# Mutating an antibody Fv against GvpO

The target is the gas vesicle synthesis protein GvpO from Bacillales.

Target sequence: MKKVLKEVTEFFTEYVKPPYKITGVQPTEQGWDVEVEVIEEKEYMKAYAKDQMIGVYHAKINKEMELESYTRKSLRSRSSIDCNNE

Starting Fv, numbered sequentially along each chain: VH: EVQLVESGGALVQPGRSLRLSCAASGFTISNYAMHWVRQAPGKGLEWVSGINSVGIPLGYADSVKGRFTISRDNAKNSLYLQVNSLRAEDTALYYCVKSDYNYDSSTGTSSKKNYWGQGTLVTVSS VL: DIVMTQFPLSLPVTPGEPASISCRSSQSLVIDDDLNVLDWYLQKPGQSPQLLIYLASRRASGVPDRFSGSGSGTDFTLKISRVEAEDVGVYYCMQRYNRYTFGQGTRLEIK

The two are predicted to dock like this:
């Protein structure tokens, strides 16, 4: 568990973006499936900064604790959670 | 062995556009995040943008946001930067950068090395 | 953006002597309570930049032991225990916490 979380944190920090939240860790026969949320920015040309998105990534970690692959599963608006975090 | 070769830089007038390319060899870019970093003549380094291995941009520097677009074509083993609405302050040598990072959970240690191309020069002259 | 400030901007040194370069960020660079996403680069005259230190304190592959990095949060230091002639160039810190930003650079010169 802790080694898997460290592996994911190290990889995402280098190759994607630092994790905002690790929302799921599930053992599999081939290793682990991990769900990670990161904060992403909208790519709109005329507006900057305020509109943030949550990218939900699915990562596969093998039994050697190496991240094999990841995909962005979905992209959603950040508005509800961040508005409640004061 | 690992080589990154940038191209597409030119002398252009303000307001014009260019497409910068980075051809990779000696490795497959599909497994790596890739970056563009620029350096104006006699000035410091400025990160422009990066893109993860599944084609999602990491973001853009404020100075280029809305004008520049990073992309990759894993089948062609190439990284691109579309640079639109060029300004004098965009004059710089543009580097393509690969990060090679490894974390060994059994020892808790890591290794990292970056590879840089030689750059492609963009000159924006009024 | 996170502003990275380096001190000094110019650093003349005598070969064989130690050198120290400071870098300060406008906000904390800590992730997961122990990762400081701060890298150090050297650009030697006429060359592309090269990575020296990543994650504040880890030496990149092939970097000599005389280079070390330290610090956490907002304050970081690069040290060279014994400066050699080949260490001449401009040193940059860079944060990777949110977007990437470089410091202004510190020019290290032999005096």
């Amino acid at each position: 568990m802790k080694k898997v979380l460290k592996e994911v944190t190290e990889f995402f920090t280098e190759y994607v973006k630092p994790p905002y939240k690790i929302t799921g860790v599930q053992p599999t026969e081939q290793g682990w499936d991990v769900e990670v949320e990161v904060i992403e920015e909208k790519e709109y040309m005329k507006a900057y900064a305020k509109d943030q998105m949550i990218g939900v990534y699915h990562a596969k970690i093998n039994k050697e604790m190496e991240l094999e692959s990841y995909t962005r599963k979905s992209l959603r608006s950040r508005s509800s959670i961040d508005c409640n975090n004061e | 062995e690992v080589q990154l070769v940038e191209s597409g830089g030119a002398l252009v007038q303000p307001g014009r556009s260019l497409r910068l390319s980075c051809a990779a060899s000696g490795f497959t870019i599909s497994n790596y995040a890739m970056h563009w970093v620029r350096q104006a003549p006699g000035k410091g380094l400025e990160w422009v943008s990066g893109i993860n291995s599944v084609g999602i941009p990491l973001g853009y520097a404020d100075s280029v946001k809305g004008r520049f677009t990073i992309s990759r074509d894993n089948a062609k083993n190439s990284l691109y930067l579309q640079v639109n609405s060029l300004r004098a302050e965009d004059t710089a040598l543009y580097y393509c950068v690969k990060s090679d990072y490894n974390y060994d959970s059994s020892t808790g240690t890591s290794s990292k090395k970056n590879y840089w191309g030689q750059g492609t020069l963009v000159t924006v002259s009024s | 953006d996170i502003v990275m400030t380096q001190f000094p901007l110019s650093l003349p040194v005598t070969p064989g002597e130690p050198a120290s370069i400071s870098c300060r960020s406008s906000q904390s660079l800590v992730i997961d309570d122990d990762l400081n996403v701060l890298d150090w680069y050297l650009q030697k005259p006429g060359q592309s930049p090269q990575l020296l230190i990543y994650l504040a304190s880890r030496r990149a592959s092939g970097v000599p032991d005389r280079f070390s990095g330290s610090g956490s949060g907002t304050d970081f230091t690069l040290k060279i225990s014994r400066v050699e002639a080949e260490d001449v160039g401009v040193y940059y810190c860079m944060q990777r916490y949110n977007r990437y930003t470089f410091g202004q650079g510190t020019r290290l010169e032999i005096k």

All structures and changes in binding here come from computation, not measurement.

## Trial 1: heavy Y101D

Heavy Y101, in CDR-H3, lies against target E10, E14 and Y15, hydrogen bonding to E10 and, through backbone, to Y15. Relative to the baseline (the best design so far), Y101D makes the predicted interaction weaker. The Fv docks differently, with the aspartate hydrogen bonding to target Q26. A short acid probably suits the original site poorly, since it covers less surface and faces glutamates.

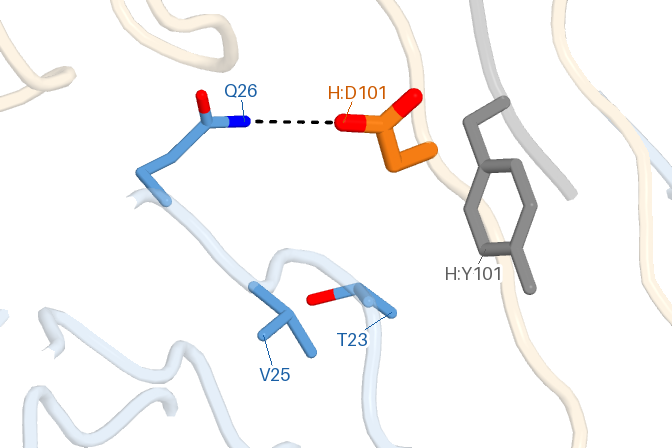
Heavy Y101D near target T23, V25 and Q26, with the old binder laid onto the new pose (old side chain gray, new one orange, target residues blue). Dashes in these pictures mark polar contacts in a single prediction; the text follows the consensus of the predictions, so the two can differ.

## Trial 2: heavy S99T

Heavy S99, at the base of CDR-H3, has no consistent contact with the target. S99T weakens the modelled association compared with the baseline. The threonine only grazes target E14 and Y15, while light L35 loses its contact with target E10. A branched side chain may nudge the neighboring loops out of place.

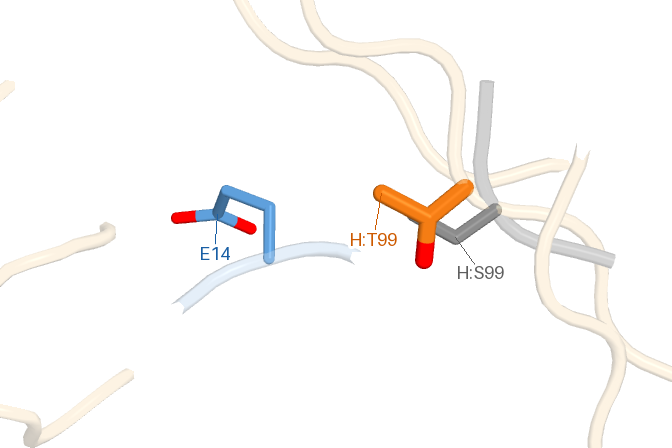
Heavy S99T beside target E14.

## Trial 3: light D34G

Light D34, in CDR-L1, just brushes target K6. The predicted binding outlook for D34G is positive, and it becomes the new baseline. The glycine makes no lasting contact, but neighboring light D33 gains a salt bridge to target K6, while light L35 comes away from target E10. Glycine's backbone freedom may let the loop present its neighbor better.

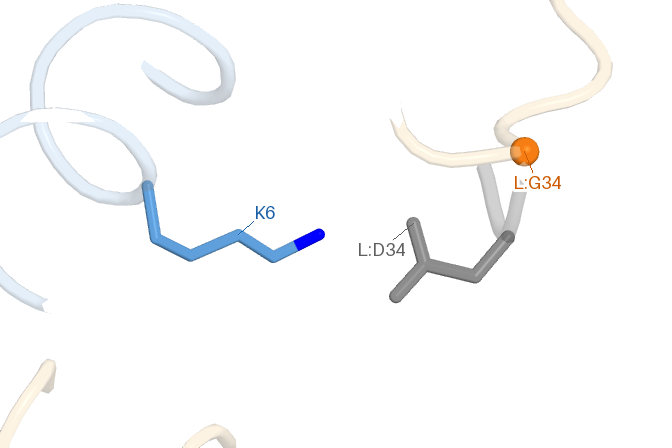
Light D34G beside target K6.

## Trial 4: heavy N52I

Heavy N52, in CDR-H2, rests against target Y70. The N52I variant is expected to bind far more weakly than the baseline. No reliable docking emerges, so there are no new contacts to read. Isoleucine is branched and its side chain cannot hydrogen bond, so this spot may need asparagine's compact, polar amide.

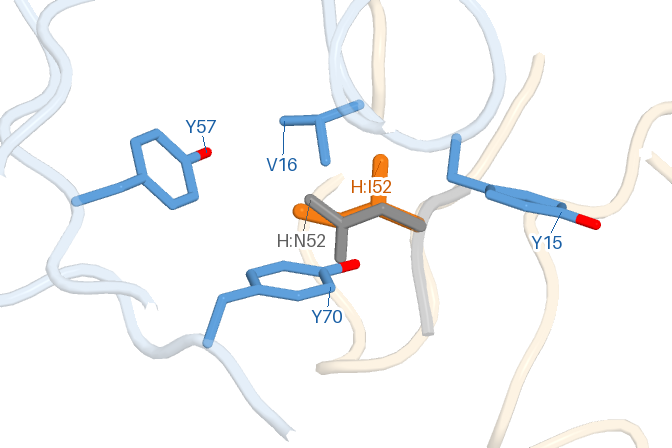
Heavy N52I laid onto the earlier design's pose, with target Y15, V16, Y57 and Y70.

## Trial 5: heavy Y101F + heavy S105L

Heavy Y101 hydrogen bonds to target E10 and lies along E14 and Y15, while heavy S105, further along CDR-H3, skims target K3, E7 and M65. The pair is predicted to give a much worse binder than the baseline. The Fv's placement becomes uncertain. Either the missing tyrosine hydroxyl or the bulkier leucine could be responsible, and this trial cannot separate them.

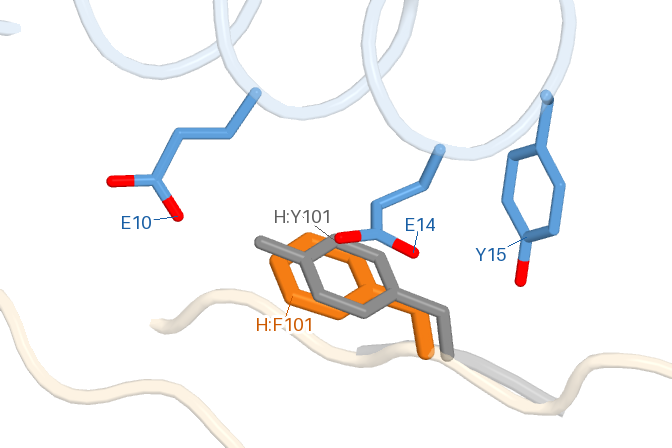
Heavy Y101F with target E10, E14 and Y15.

## Trial 6: heavy Y32S + light L55D

Heavy Y32, in CDR-H1, leans on target Y15, and light L55, in CDR-L2, lightly touches target E10 and T13. With both mutations, the modelled interface is less stable than the baseline's. The binding orientation shifts, and neither new residue keeps hold of the target. Losing an aromatic partner for target Y15 and adding an acid near target E10 are both plausible costs.

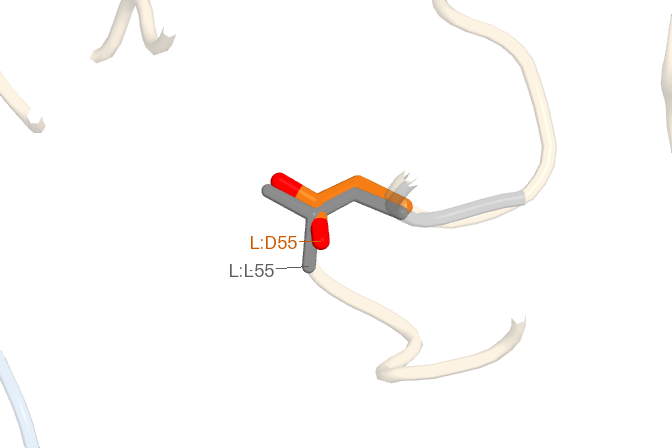
Light L55D, with the old binder laid onto the new pose and no target residue close enough to draw.

## Trial 7: heavy S105G + light Y97D

Heavy S105 has only glancing contact with target K3, E7 and M65, as does light Y97, in CDR-L3, with target P18. Together, the mutations make the predicted interaction much weaker than the baseline's. The complex has no well-defined arrangement. Such faint contacts hardly explain the loss, though either mutation might disturb the shape of its loop.

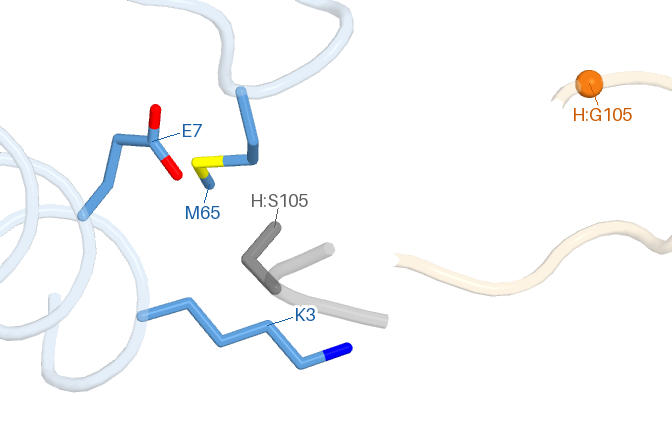
Heavy S105G laid onto the earlier design's pose, with target K3, E7 and M65.

## Trial 8: heavy Y101F + light Y100F

Heavy Y101 hydrogen bonds to target E10 and sits against E14 and Y15, whereas light Y100, in CDR-L3, has no regular target partner. Removing both hydroxyls sharply weakens the computed association relative to the baseline. No dependable binding mode is found. Heavy Y101F is the natural suspect, being shared with trial 5, but a second mutation again clouds the comparison.

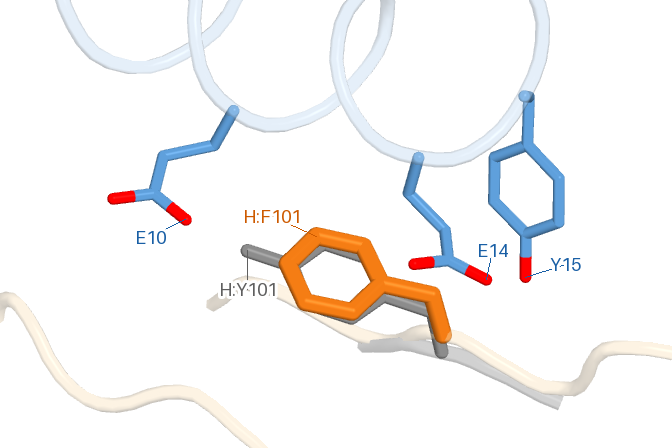
Heavy Y101F laid onto the earlier design's pose, with target E10, E14 and Y15.

## Trial 9: heavy Y101F

This mutation alone keeps the ring that lies against target E10, E14 and Y15 and removes only its hydroxyl. The predicted binding outlook is strongly negative against the baseline. The docking is again unresolved, so heavy Y101F is enough to account for trials 5 and 8. The likely reason is the lost hydrogen bond to target E10, which leaves a nonpolar ring edge facing a carboxylate.

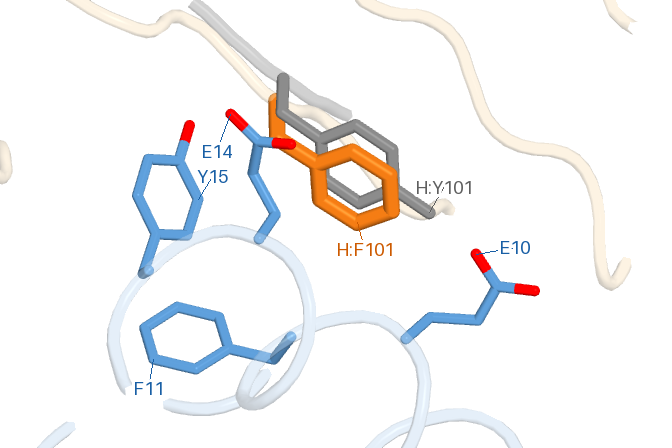
Heavy Y101F laid onto the earlier design's pose, with target E10, F11, E14 and Y15.

## Trial 10: heavy A33S + light I31Q

Heavy A33, in CDR-H1, nestles against target Y15, and light I31, in CDR-L1, against target P18. This variant is expected to show much weaker binding than the baseline. It cannot be placed on the target with any certainty. Both mutations put polar groups into nonpolar contacts, which probably costs hydrophobic packing, though their shares are unknown.

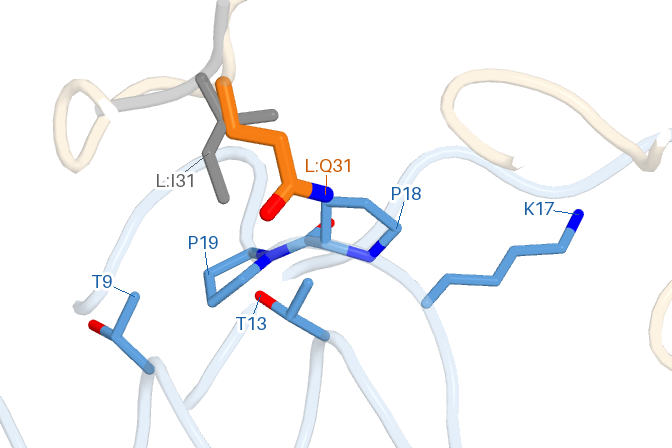
Light I31Q laid onto the earlier design's pose, with target T9, T13, K17, P18 and P19.

## Trial 11: light V37S

Light V37, in CDR-L1, makes only marginal contact with target T13. V37S is predicted to be a far worse binder than the baseline. No trustworthy complex emerges, which that small contact does little to explain. The valine may also brace CDR-L1, a job the smaller, polar serine would do poorly.

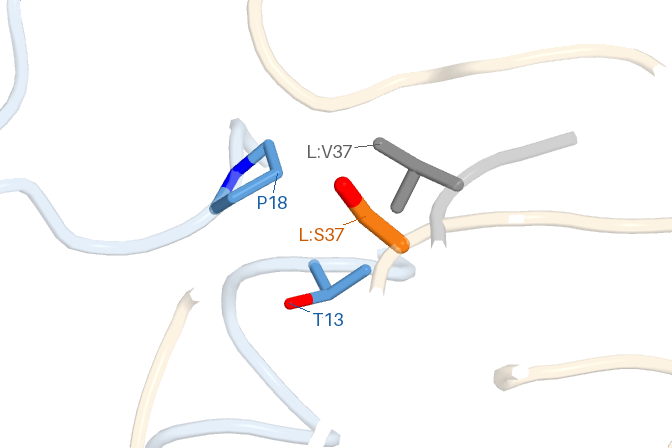
Light V37S with target T13 and P18.

## Trial 12: heavy N52H + heavy P57S

In CDR-H2, heavy N52 sits against target Y70, while heavy P57 has no persistent contact in the baseline. The modelled interface after these mutations is far less stable. Its geometry is uncertain. Histidine may be too large, consistent with trial 4's hint of a tight site, but losing the proline could also loosen the loop.

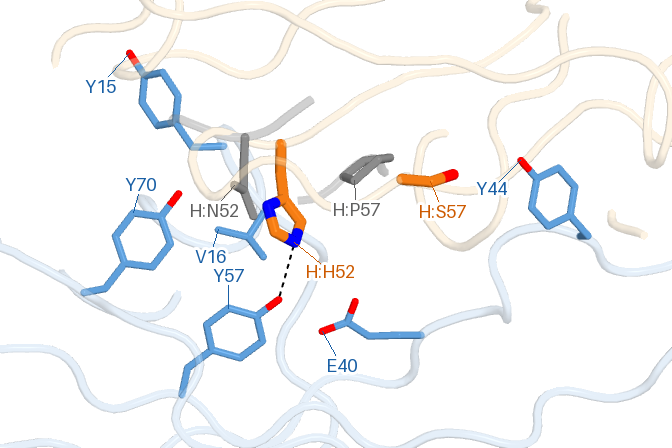
Heavy N52H + heavy P57S with target Y15, V16, E40, Y44, Y57 and Y70.

## Trial 13: heavy S105P

Heavy S105 sits at the fringe of target K3, E7 and M65. Relative to the baseline, S105P makes the predicted interaction far weaker. The Fv finds no convincing position. Proline restricts the backbone and removes its amide hydrogen, so a distorted CDR-H3 seems likelier than a loss of direct contact.

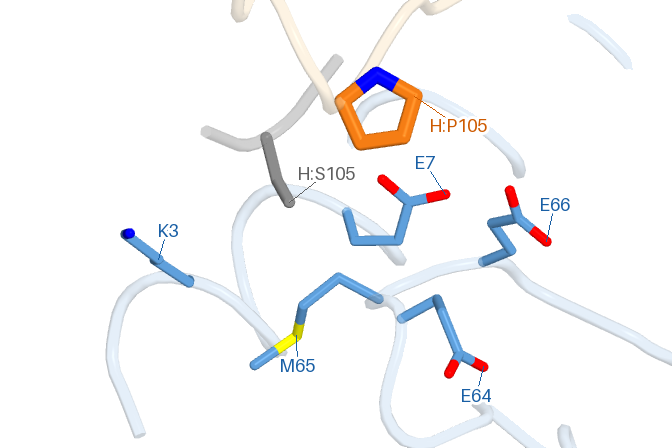
Heavy S105P laid onto the earlier design's pose, with target K3, E7, E64, M65 and E66.

## Trial 14: heavy S99I + heavy D100A

Heavy S99 and D100, early in CDR-H3, both graze target Y15 in the baseline. The two mutations greatly weaken the computed association. No clear docking remains. Isoleucine branches close to the backbone, like the threonine in trial 2, and may fit badly, but the aspartate could equally have been supporting the loop.

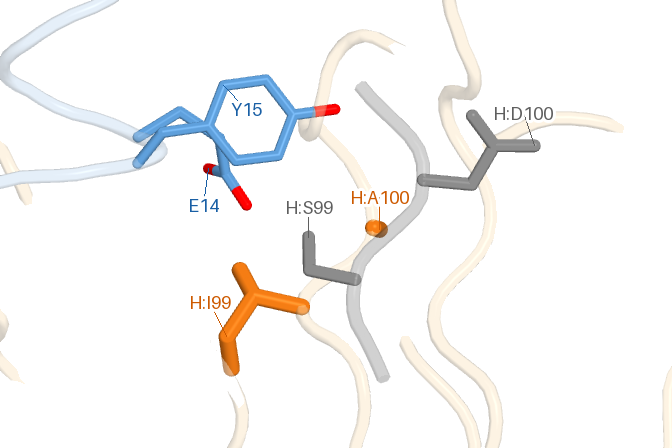
Heavy S99I + heavy D100A laid onto the earlier design's pose, with target E14 and Y15.

## Trial 15: heavy S99P + light D33F

Heavy S99 brushes target Y15, while light D33 lies against target K6 and T9 and forms a salt bridge with K6. The predicted binding outlook for the pair is positive, and both mutations join light D34G in the baseline.

Heavy P99 now presses against target Y15. Light F33 gives up the salt bridge but spreads over target K2, L5, K6 and T9. Heavy Y101 adds a hydrogen bond to target E7 and contact with F11, and heavy Y103 trades target K6 and E10 for M65.

The phenylalanine probably exploits the leucine and the lysines' hydrocarbon stems on this helix. Proline may set the base of CDR-H3 in a way that threonine and isoleucine cannot. Neither mutation is tested alone, so the credit belongs to the pair.

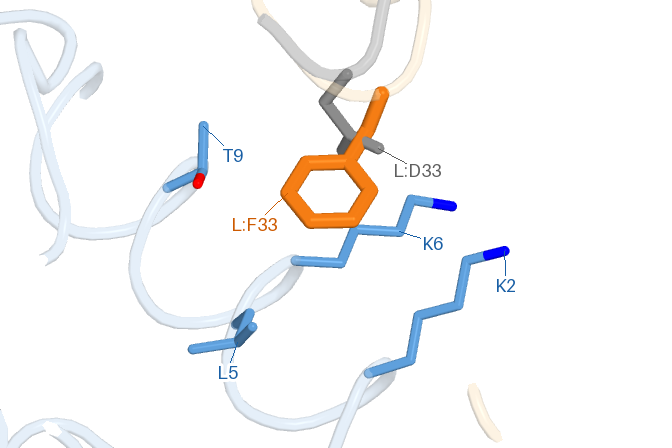
Light D33F with target K2, L5, K6 and T9.

## Trial 16: heavy Y101F + heavy Y103G

Heavy Y101 now hydrogen bonds to target E7 and E10, and heavy Y103, also in CDR-H3, hydrogen bonds to target K3 and rests on E7 and M65. The variant is expected to bind much more weakly than the baseline. Its docking is unreliable. Heavy Y101F was already damaging alone, so the cost of removing the second tyrosine is unknown.

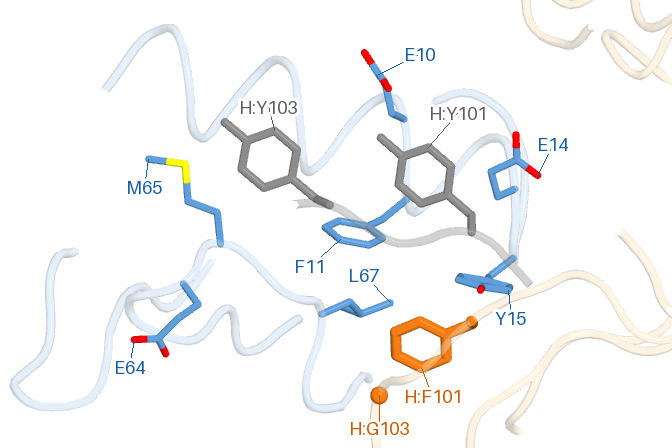
Heavy Y101F + heavy Y103G laid onto the earlier design's pose, with target E10, F11, E14, Y15, E64, M65 and L67.

## Trial 17: light Y54S

Light Y54, a framework residue next to CDR-L2, only just reaches target E14. Y54S is predicted to be a much worse binder than the baseline. The serine has no stable target contact, and light V37 loses touch with target T13, although heavy L58 gains side-on packing with target K17. These shifts seem small for such a drop, so the ring may be supporting nearby loops.

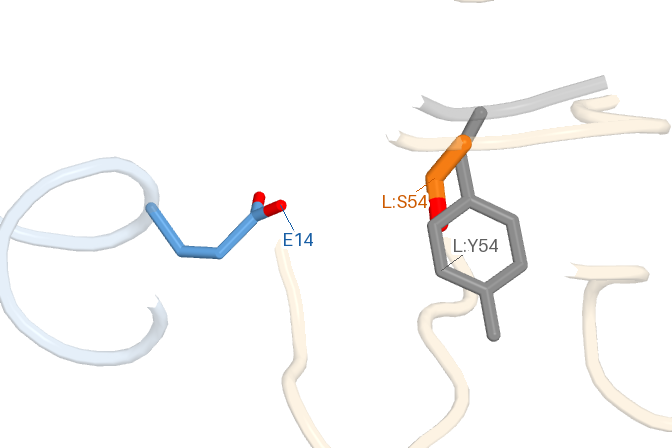
Light Y54S beside target E14.

## Trial 18: heavy L58W + heavy Y101I

Heavy L58, in CDR-H2, touches target V16 and makes a backbone hydrogen bond to K17. Heavy Y101 lies across target E10, F11, E14 and Y15 and hydrogen bonds to E7, E10 and Y15. After both mutations, the modelled interface is far less stable than the baseline's.

The tryptophan contacts target Y15, V16 and K17 but loses the backbone bond, and heavy N52 parts from target Y70. The isoleucine keeps target F11, E14 and Y15, including the backbone bond, but loses E7 and E10. This fits a need for the tyrosine hydroxyl, though crowding by tryptophan may contribute.

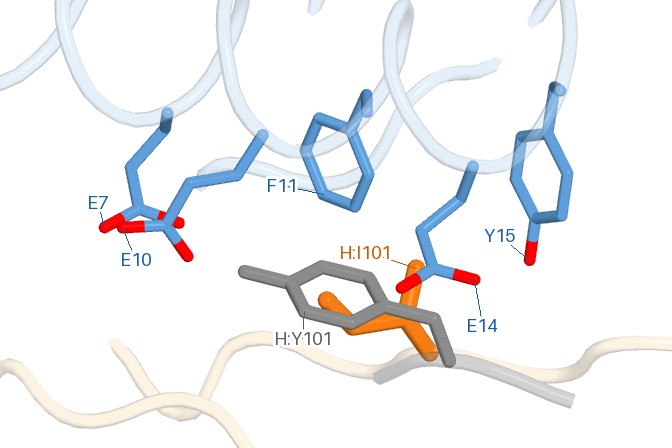
Heavy Y101I with target E7, E10, F11, E14 and Y15.

## The final design and what GvpO wants

The best design comes from trial 15 and carries heavy S99P + light D33F + light D34G. It is predicted to bind far better than the start, with a confidently modelled interface.

Final sequence: VH: EVQLVESGGALVQPGRSLRLSCAASGFTISNYAMHWVRQAPGKGLEWVSGINSVGIPLGYADSVKGRFTISRDNAKNSLYLQVNSLRAEDTALYYCVKPDYNYDSSTGTSSKKNYWGQGTLVTVSS VL: DIVMTQFPLSLPVTPGEPASISCRSSQSLVIDFGLNVLDWYLQKPGQSPQLLIYLASRRASGVPDRFSGSGSGTDFTLKISRVEAEDVGVYYCMQRYNRYTFGQGTRLEIK

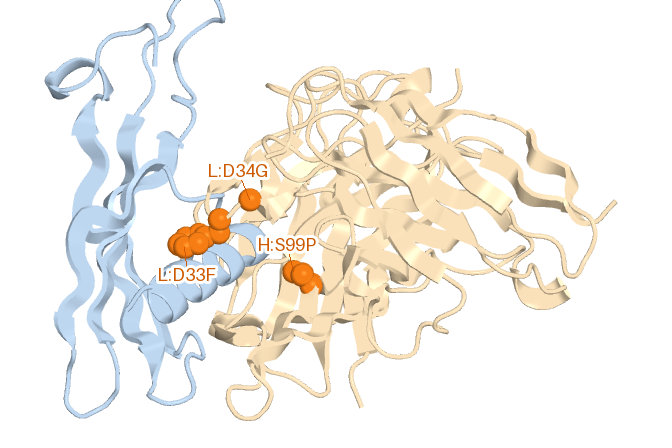
The final complex, with the target pale blue, the binder pale orange and side chains that differ from the start as orange spheres.

The predictions favor a binder that follows the target's first helix, pairing nonpolar packing with well-placed polar groups. The clearest requirement is tyrosine at heavy 101, with its ring against target F11, E14 and Y15 and hydrogen bonds to E7 and E10. Heavy Y32, A33 and P99 surround target Y15. In CDR-L1, the favored arrangement is an aromatic at light 33 over target K2, L5, K6 and T9, glycine at light 34, and hydrophobic light I31 and V37 near target T13.

Beyond the helix, heavy CDR-H2 meets target Y57 and Y70, where the predictions favor keeping the small, polar heavy N52. Basic residues answer the target's acids: light R58 pairs with target E10, heavy K112 and light R96 with target E14, and heavy K65 and light R99 with target E41. These salt bridges appear in both the starting and final models, but no trial mutates them.

The predictions argue against removing the heavy Y101 hydroxyl, putting an acid at that position, placing branched side chains at heavy 52 or 99, or putting proline at heavy 105. They also disfavor trimming light V37 or Y54 to serine, since even a residue with little direct contact may hold the binding loops in shape.